The binder covered a largely helical surface of a MarR family transcriptional regulator from Actinomycetes, where charged side chains lay among alanines, leucines and valines. All structures and outcomes here were computed rather than measured, so every statement about binding is a prediction from a modeled interface.

Target sequence: MLAVRTLARVSRVLERSTAELNLAHYRVLSAIAGGDARASRVAQRLALGRPAISAAVDALTKRGLVVRSDVDGDQRATALSLTPLGERLLAETEAEMVARVGALAGRTPDPEQVLRVLGWLGPAIDELVAEHLASR

Starting design, an 88-residue minibinder: SGYSLFFQFLFFFFFPSSGDGELRDEAQRVAYGDDDESAPLSFFSSPSLKSFLRRNPEKRELILAALEAYFGEWEPELYEEMKRRVEA

The two are predicted to dock like this:
């Protein structure tokens, strides 16, 4: 219970002072930058329904962060890519979050241990995701 | 919206595989949609949430605890209004 409550409080601290990009939209931009060029694949990776991904892509396009293009001239196969502004805002948001996690750790008696323990969660999450995909 | 992590946290931990797809869609709309400052409050008055809580009364306390943990320190007035809507 304490650990779950702490995760919620940390999440609010990270999101509360964010730059111009909320973290839901950050996840979408990150997925596009990482090679998920189609809205359907982004939705699949993020476990989003079609209304949610459509709304996010519309909002990001309206802000000039994402562009749509036709694949081989076929509008049914729409590809997504980041604009130069989208790439810059993605990088700035990542840098801000790194800085905020570092600053929070620096308020603890052992900042390096905090960051190390958080790092251990990465492989554990990877294993859970792999198990989920294998059970499909 | 600037509350997107909360709504992702909420549906990941409390609505993981429920058959209530409408509630999941509503939460995702708040998290991923345009910044509508009223959308988070509307979610906590929605008929879908009220129906979910009737079917899962044990989840009410979990949702209240998550609201307190996420909003209580930084937006106490917003927290109290959301709490009131969940308790009604």
């Amino acid at each position: 219970m304490l650990a779950v409550r702490t995760l919620a409080r940390v999440s609010r601290v990270l999101e509360r002072s964010t730059a111009e990009l909320n973290l839901a939209h950050y996840r979408v931009l990150s997925a596009i930058a990482g090679g998920d060029a189609r809205a359907s694949r982004v939705a699949q990776r993020l476990a989003l329904g079609r209304p949610a991904i459509s709304a996010a892509v519309d909002a990001l396009t309206k802000r000039g962060l994402v562009v749509r293009s036709d694949v081989d001239g076929d509008q049914r196969a729409t590809a997504l890519s980041l604009t130069p502004l989208g790439e810059r805002l993605l990088a700035e948001t990542e840098a801000e979050m790194v800085a905020r996690v570092g600053a929070l750790a620096g308020r603890t008696p052992d900042p390096e241990q905090v960051l190390r323990v958080l790092g251990w969660l990465g492989p554990a999450i990877d294993e859970l995701v792999a198990e989920h995909l294998a059970s499909r | 919206s600037g509350y997107s992590l909360f709504f992702q946290f909420l549906f990941f931990f409390f609505f993981p595989s429920s058959g209530d797809g409408e509630l999941r869609d509503e939460a995702q709309r708040v998290a991923y949609g345009d910044d509508d400052e009223s959308a988070p409050l509307s979610f906590f008055s929605s008929p879908s949430l009220k129906s979910f809580l009737r079917r899962n009364p044990e989840k009410r306390e979990l949702i209240l605890a998550a609201l307190e943990a996420y909003f209580g320190e930084w937006e106490p007035e917003l927290y109290e209004e959301m709490k009131r809507r969940v308790e009604a």

Every substitution was made in the binder, and each variant was built from the running best and compared with it.

## Variant 1: Phe12 to Tyr

Phe12, in the binder's first helix, had no consistent contact with the target. Changed to Tyr, it scored level with the running best, the starting design. The added hydroxyl found no lasting partner, and the substitution was set aside.

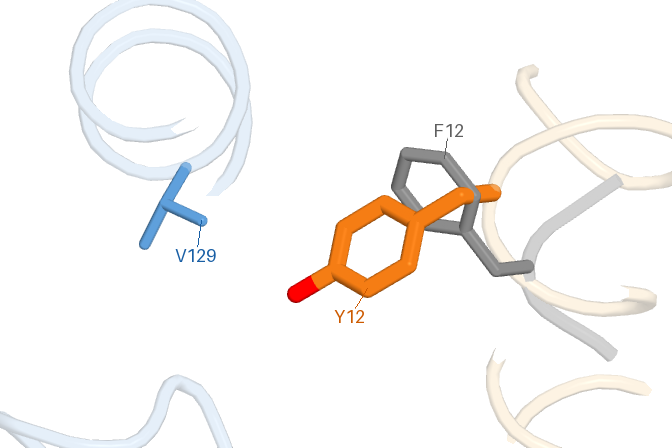
Phe12 to Tyr near target Val129, with the old side chain gray, the new one orange and the target blue. Each close-up shows one of several predicted models, with close polar atoms joined by dashes; the text goes by what most predictions agree on, which may be fewer bonds.

## Variant 2: Gly21 to Asp

Gly21, in the second helix, likewise lacked a regular partner on the target. Asp here scored about the same and was not kept. Its carboxylate stayed unengaged, while binder Gln28 lost its packing against target Ala52.

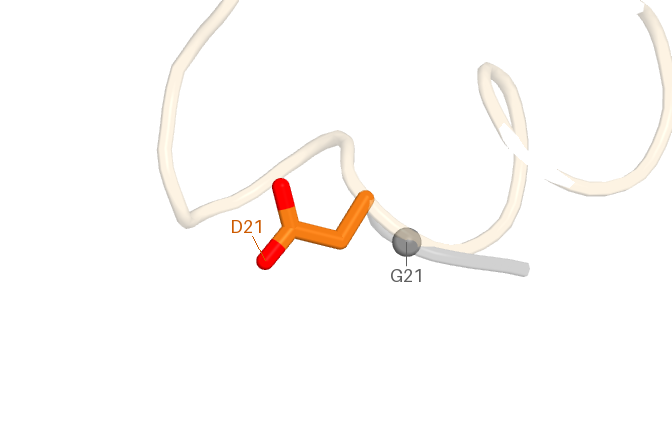
Gly21 to Asp, with no target residue near enough to draw.

## Variant 3: Arg24 to Thr

Arg24, also in the second helix, did not reliably reach the target. Shortening it to Thr made no clear difference, so Arg stayed. Thr formed no lasting contact either, suggesting that the position mattered little in this design.

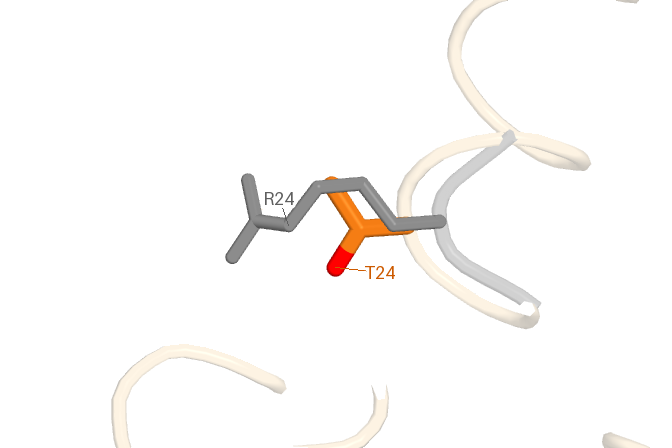
Arg24 to Thr, with no target residue in range.

## Variant 4: Glu73 to Trp

Glu73, in the fifth helix, formed a salt bridge with target Arg9. The Trp variant scored below the running best and was discarded. Its placement on the target was uncertain, but replacing a carboxylate with a bulky neutral ring plausibly cost a useful charge pair.

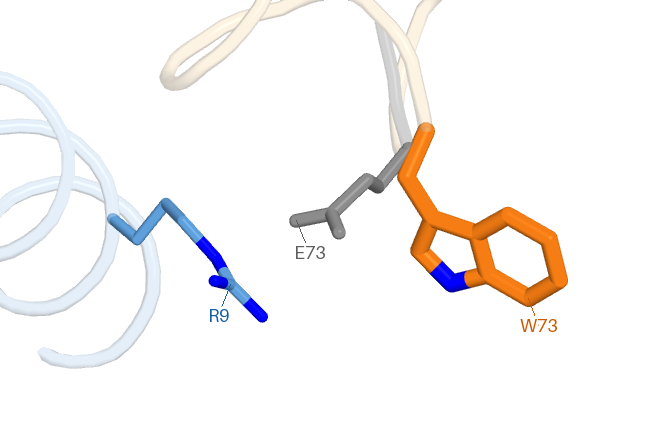
Glu73 to Trp beside target Arg9.

## Variant 5: Gly2 to Gln

Gly2, in the N-terminal loop, hydrogen-bonded through its backbone to target Arg12. With Gln there, the design scored on a par with the running best, which stood. The bond survived, as a backbone interaction can when the side chain changes, though binder Gln28 lost contact with target Ala52.

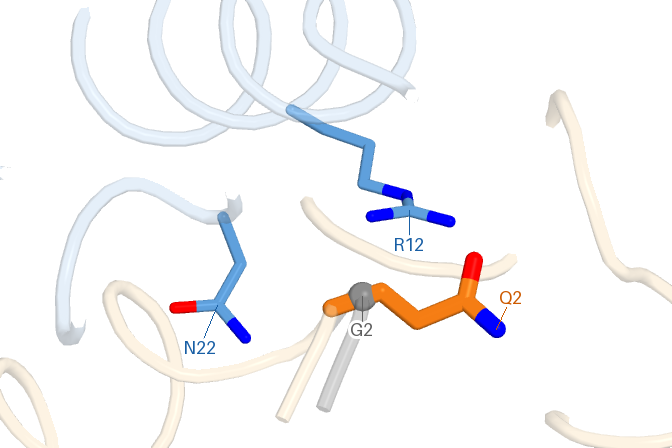
Gly2 to Gln with target Arg12 and Asn22.

## Variant 6: Glu75 to Pro

Glu75, in the loop after the fifth helix, made a salt bridge with target Arg12. Pro scored below the running best and was dropped. The complex could not be modeled reliably. Pro removes the charge and restricts the backbone, and either could have mattered.

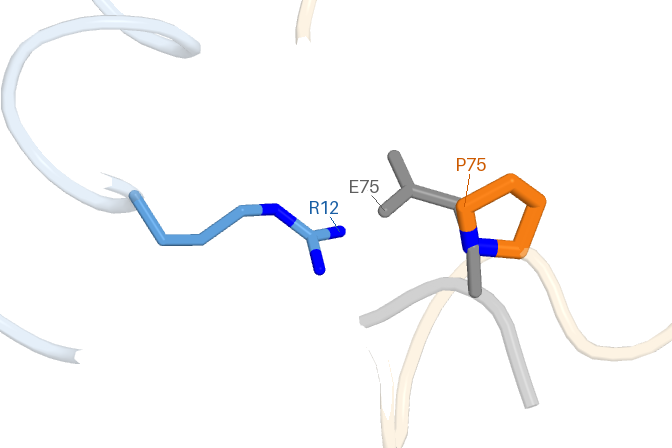
Glu75 to Pro beside target Arg12.

## Variant 7: Glu75 to Ile

The same Glu75, paired with target Arg12, was next changed to Ile. This too scored below the running best, so Glu remained. The binding arrangement was again uncertain. Since Ile lacks proline's backbone ring, the missing negative charge was the simplest explanation for both results.

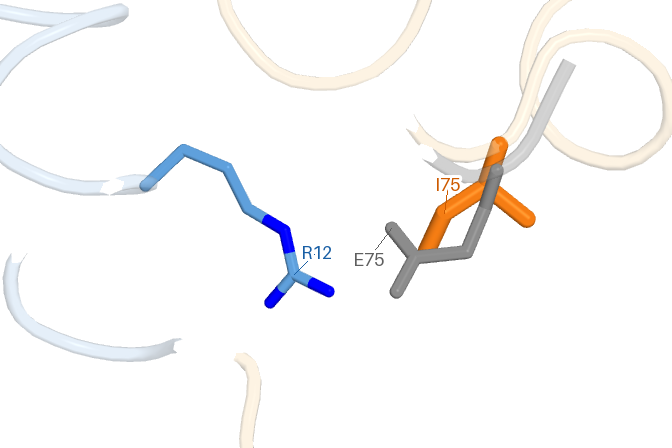
Glu75 to Ile beside target Arg12.

## Variant 8: Gln8 to Asn, Tyr32 to Asn, Ala69 to Val

Gln8, in the first helix, hydrogen-bonded to target Arg27. Tyr32, in the second, lay against target Ala24, Val28, Leu48 and Ala56 and hydrogen-bonded to target Arg27 and, through its own backbone, His25. Ala69, in the fifth, grazed target Arg5, Ala8 and Arg9.

The variant scored far below the running best and was rejected. No dependable complex emerged. Losing the well-embedded tyrosine ring was a likely cause, although the three substitutions could not be separated.

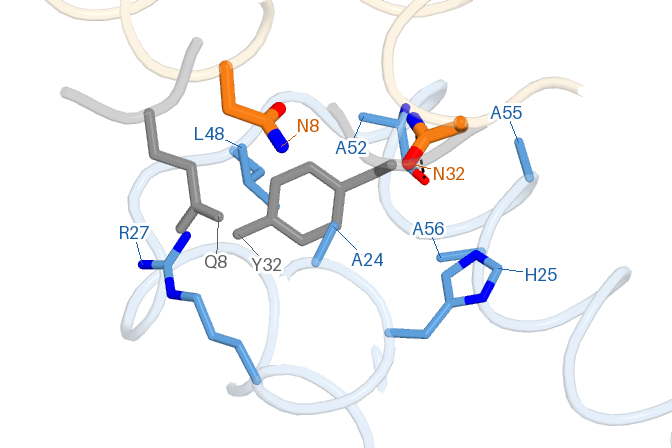
Tyr32 to Asn and Gln8 to Asn among target residues including Ala24, His25, Arg27 and Leu48.

## Variant 9: Gln8 to Ile, Phe12 to Tyr, Pro16 to Ala

Of these residues, only Gln8 engaged the target, through its hydrogen bond to Arg27. Phe12 and Pro16, in the loop beyond it, had no regular partners. The combination scored above the starting design and became the running best.

Ile8 rested against target Ala24, Tyr12 hydrogen-bonded to the backbone of target Leu46, and Ala16 remained unengaged. Binder Ser4 gained contacts with target Asn22 and Leu23, and binder Gly33 with target His25, while binder Tyr3 and Leu5 lost some packing. The first helix may have settled differently. Tyr12 alone had been neutral, so the gain presumably needed at least one of its companions.

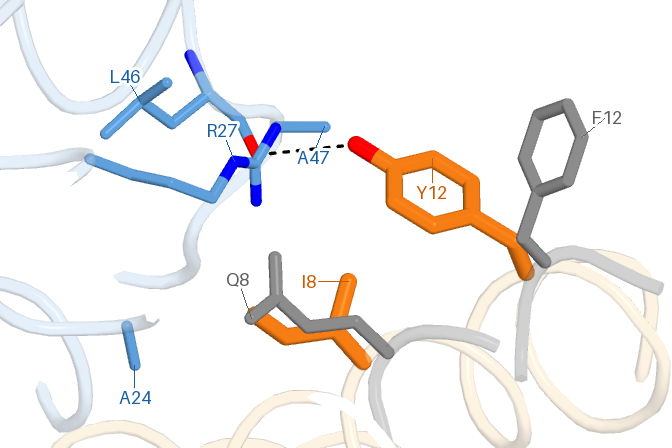
Gln8 to Ile and Phe12 to Tyr with target Ala24, Arg27, Leu46 and Ala47.

## Variant 10: Gly2 to Trp, Tyr3 to His, Leu5 to His

Near the N-terminus, Gly2 and Leu5 made backbone hydrogen bonds to target Arg12 and Glu15, respectively, and Tyr3 brushed both. The variant scored below the running best and went no further.

Trp2 reached target Ala19 and Asn22, His3 stayed marginal, and His5 kept the backbone bond. However, binder Ser4 lost its hydrogen bonds to the backbone of target Leu23 and Ala24, along with its packing against the latter. Disturbing that anchor may have outweighed the new contacts.

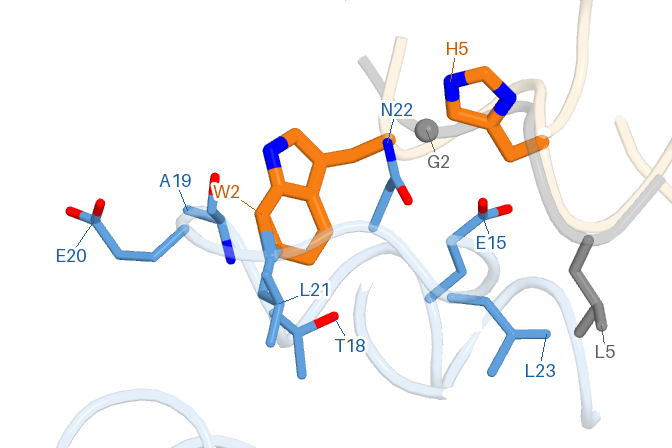
Gly2 to Trp and Leu5 to His near target Glu15, Ala19, Asn22 and Leu23.

## Variant 11: Ala69 to Gly

Ala69 now sat against target Arg5. Removing its methyl group gave a design that scored above the running best and replaced it.

Gly69 only skimmed target Arg5, Ala8 and Arg9, but binder Phe9 gained packing with target Leu7, and binder Phe11 with target Ala47 and His132. Binder Gly2 and Tyr32 lost backbone hydrogen bonds, and Ser4 lost packing with target Ala24. The smaller residue may have let the binder shift and bring its aromatic rings closer.

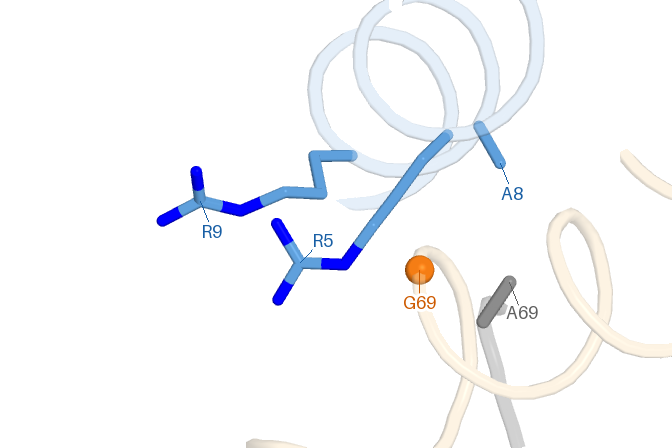
Ala69 to Gly facing target Arg5, Ala8 and Arg9.

## Variant 12: Arg24 to Thr

By this stage, Arg24 leaned on target His132. The Thr variant scored above the running best and was carried forward.

Thr24 hardly reached target His132, but binder Ala16 now lay against that histidine, and binder Phe9 gained target Ala8. Trimming the long side chain may have cleared room. The same substitution had been neutral when position 24 was out of contact, so its value apparently depended on the intervening changes.

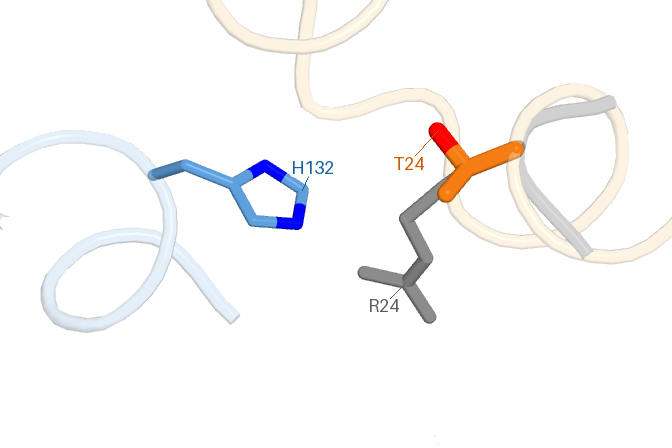
Arg24 to Thr near target His132.

## Variant 13: Gly2 to Gln, Gly21 to Asp

Gly2 now only brushed target Glu15, and Gly21 still had no regular partner. Together, the substitutions scored above the running best, and both were kept.

Gln2 remained peripheral, Asp21 came just within reach of target Arg136, and binder Ser4 regained packing with target Ala24. Weak charge attraction may have helped, but these contacts did not fully explain the gain. Each substitution had been neutral alone in the starting design.

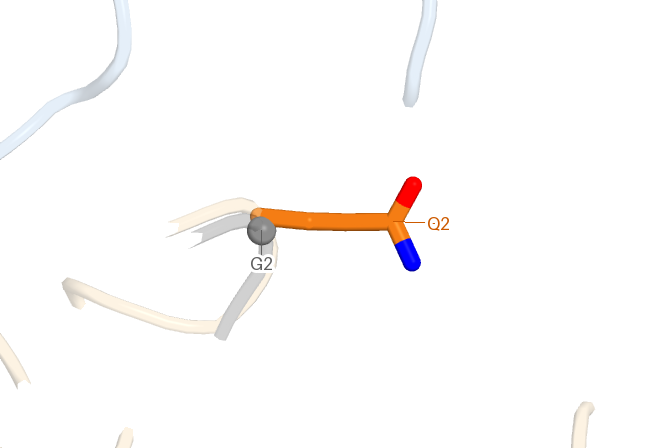
Gly2 to Gln, with no target residue close enough to show.

## Variant 14: Trp74 to Asp

Trp74, in the fifth helix, lay against target Arg12. Asp scored level with the running best and was not adopted. It formed salt bridges with target Arg12 and Arg16, so charge pairing seemed to compensate for the lost ring without surpassing it.

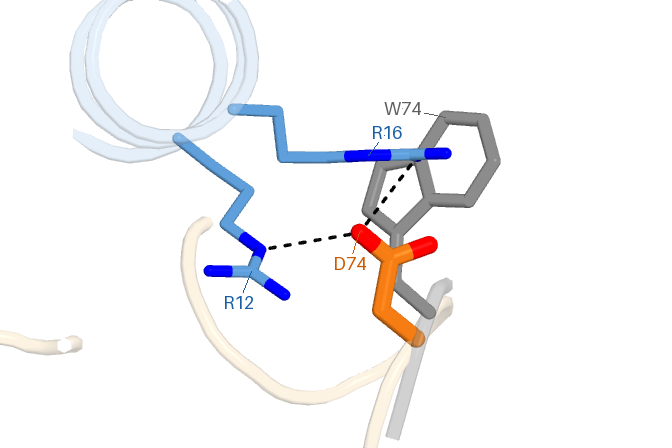
Trp74 to Asp with target Arg12 and Arg16.

## Variant 15: Phe9 to Leu

Phe9, in the first helix, covered target Leu7 and Ala8. No clear change followed its replacement with Leu, and Phe stayed. The smaller side chain made only glancing contact with target Leu7, Ala8 and Ser11. A new salt bridge between binder Asp21 and target Arg136 may have offset the looser fit.

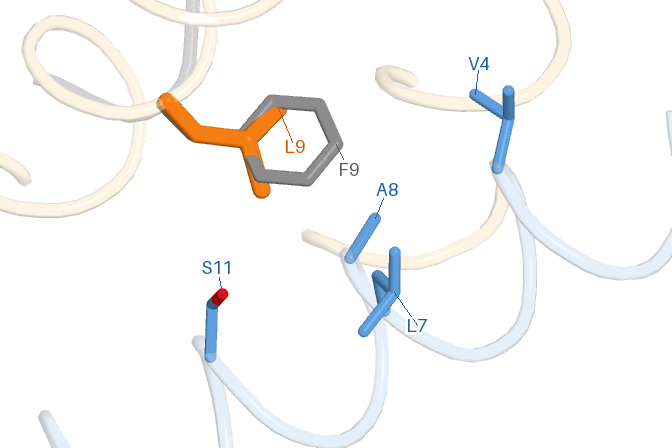
Phe9 to Leu facing target Val4, Leu7, Ala8 and Ser11.

## Variant 16: Tyr32 to Asn, Ala66 to Ile, Tyr70 to His

Tyr32 nestled among target Ala24, Val28, Leu48 and Ala52 and hydrogen-bonded to target Arg27. In the fifth helix, Ala66 grazed target Val4 and Ala8, while Tyr70 lay across target Ser11, Arg12 and Glu15 and hydrogen-bonded to that glutamate. This variant scored far below the running best and was discarded.

Asn32 hydrogen-bonded to target His25 and Ala52 but lost the ring's packing. Ile66 met target Val4 and Ala8, and His70 bonded to target Ser11 and Arg12 but gave up Glu15. The new contacts apparently could not replace those of the tyrosines. Both variants containing Asn32 fell steeply, which implicated it without isolating it.

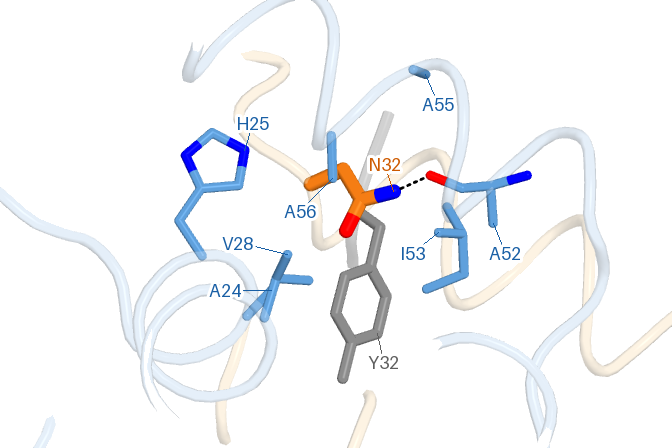
Tyr32 to Asn among target residues including Ala24, His25, Val28 and Ala52.

## Variant 17: Ser48 to Ala

Ser48, in the fourth helix, made no lasting contact with the target. Ala scored much the same and was not retained. It too stayed off the interface, consistent with a hydroxyl that mattered little to predicted binding.

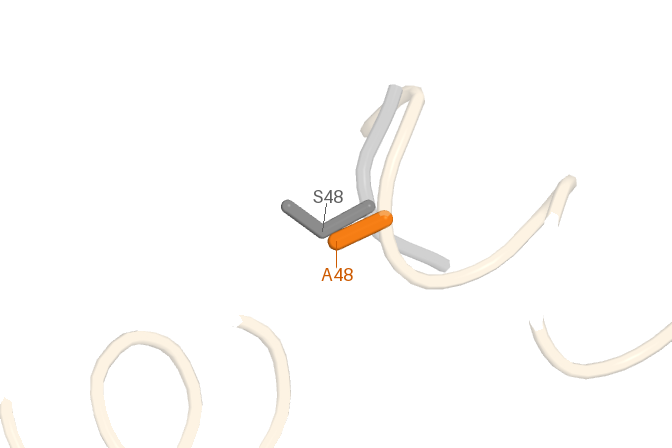
Ser48 to Ala, with no target residue near enough to draw.

## Variant 18: Asp35 to Ser

Asp35, in a loop after the second helix, had no regular target partner. The Ser variant was indistinguishable from the running best, which stayed in place. Ser was equally unengaged, so the lost charge probably had little interface role.

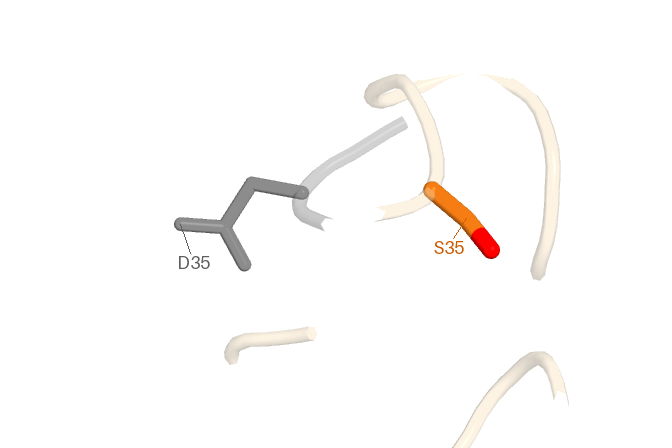
Asp35 to Ser, with the old binder overlaid on the new pose and no target residue in range.

## What this target wants

The overall best was variant 13, which scored far above the starting design with a confidently predicted interface. It carried Gly2 to Gln, Gln8 to Ile, Phe12 to Tyr, Pro16 to Ala, Gly21 to Asp, Arg24 to Thr and Ala69 to Gly.

Final design: SQYSLFFIFLFYFFFASSGDDELTDEAQRVAYGDDDESAPLSFFSSPSLKSFLRRNPEKRELILAALEGYFGEWEPELYEEMKRRVEA

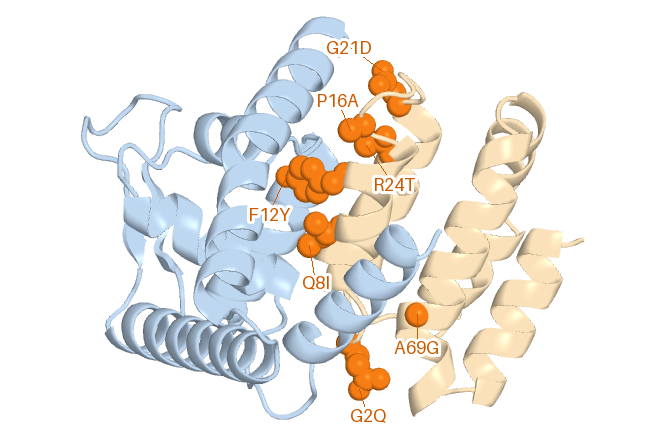
The final complex, with the target pale blue, the binder pale orange and side chains that differ from the start as orange spheres.

The predictions favored a largely hydrophobic first helix, with binder Leu5, Ile8, Phe9, Phe11 and Phe13 covering target residues that included Leu7, Leu14, Ala24 and Ala47. Leu was tolerated at position 9. Binder Tyr12 ended up hydrogen-bonded to target Arg27 and against target Ile125 and Val129. Small polar Ser4 anchored the helix at target Glu15, Leu23 and Ala24, while binder Gln28 bonded to the backbone of target Ala47 and Gly49.

Elsewhere, the models favored tyrosines at binder positions 32 and 70, combining broad packing with hydrogen bonds to target Arg27 and Glu15. Acidic side chains suited the target's arginines, with binder Glu68, Glu73 and Glu75 pairing with Arg5, Arg9 and Arg12, and position 74 accepted either Trp or Asp. Small residues at 69 and, in the later design, 24 appeared to allow a closer fit.

The predictions argued against replacing Glu73 or Glu75 with nonpolar residues and, less specifically, against combinations that shrank the interface tyrosines or disturbed the neighbors of Ser4.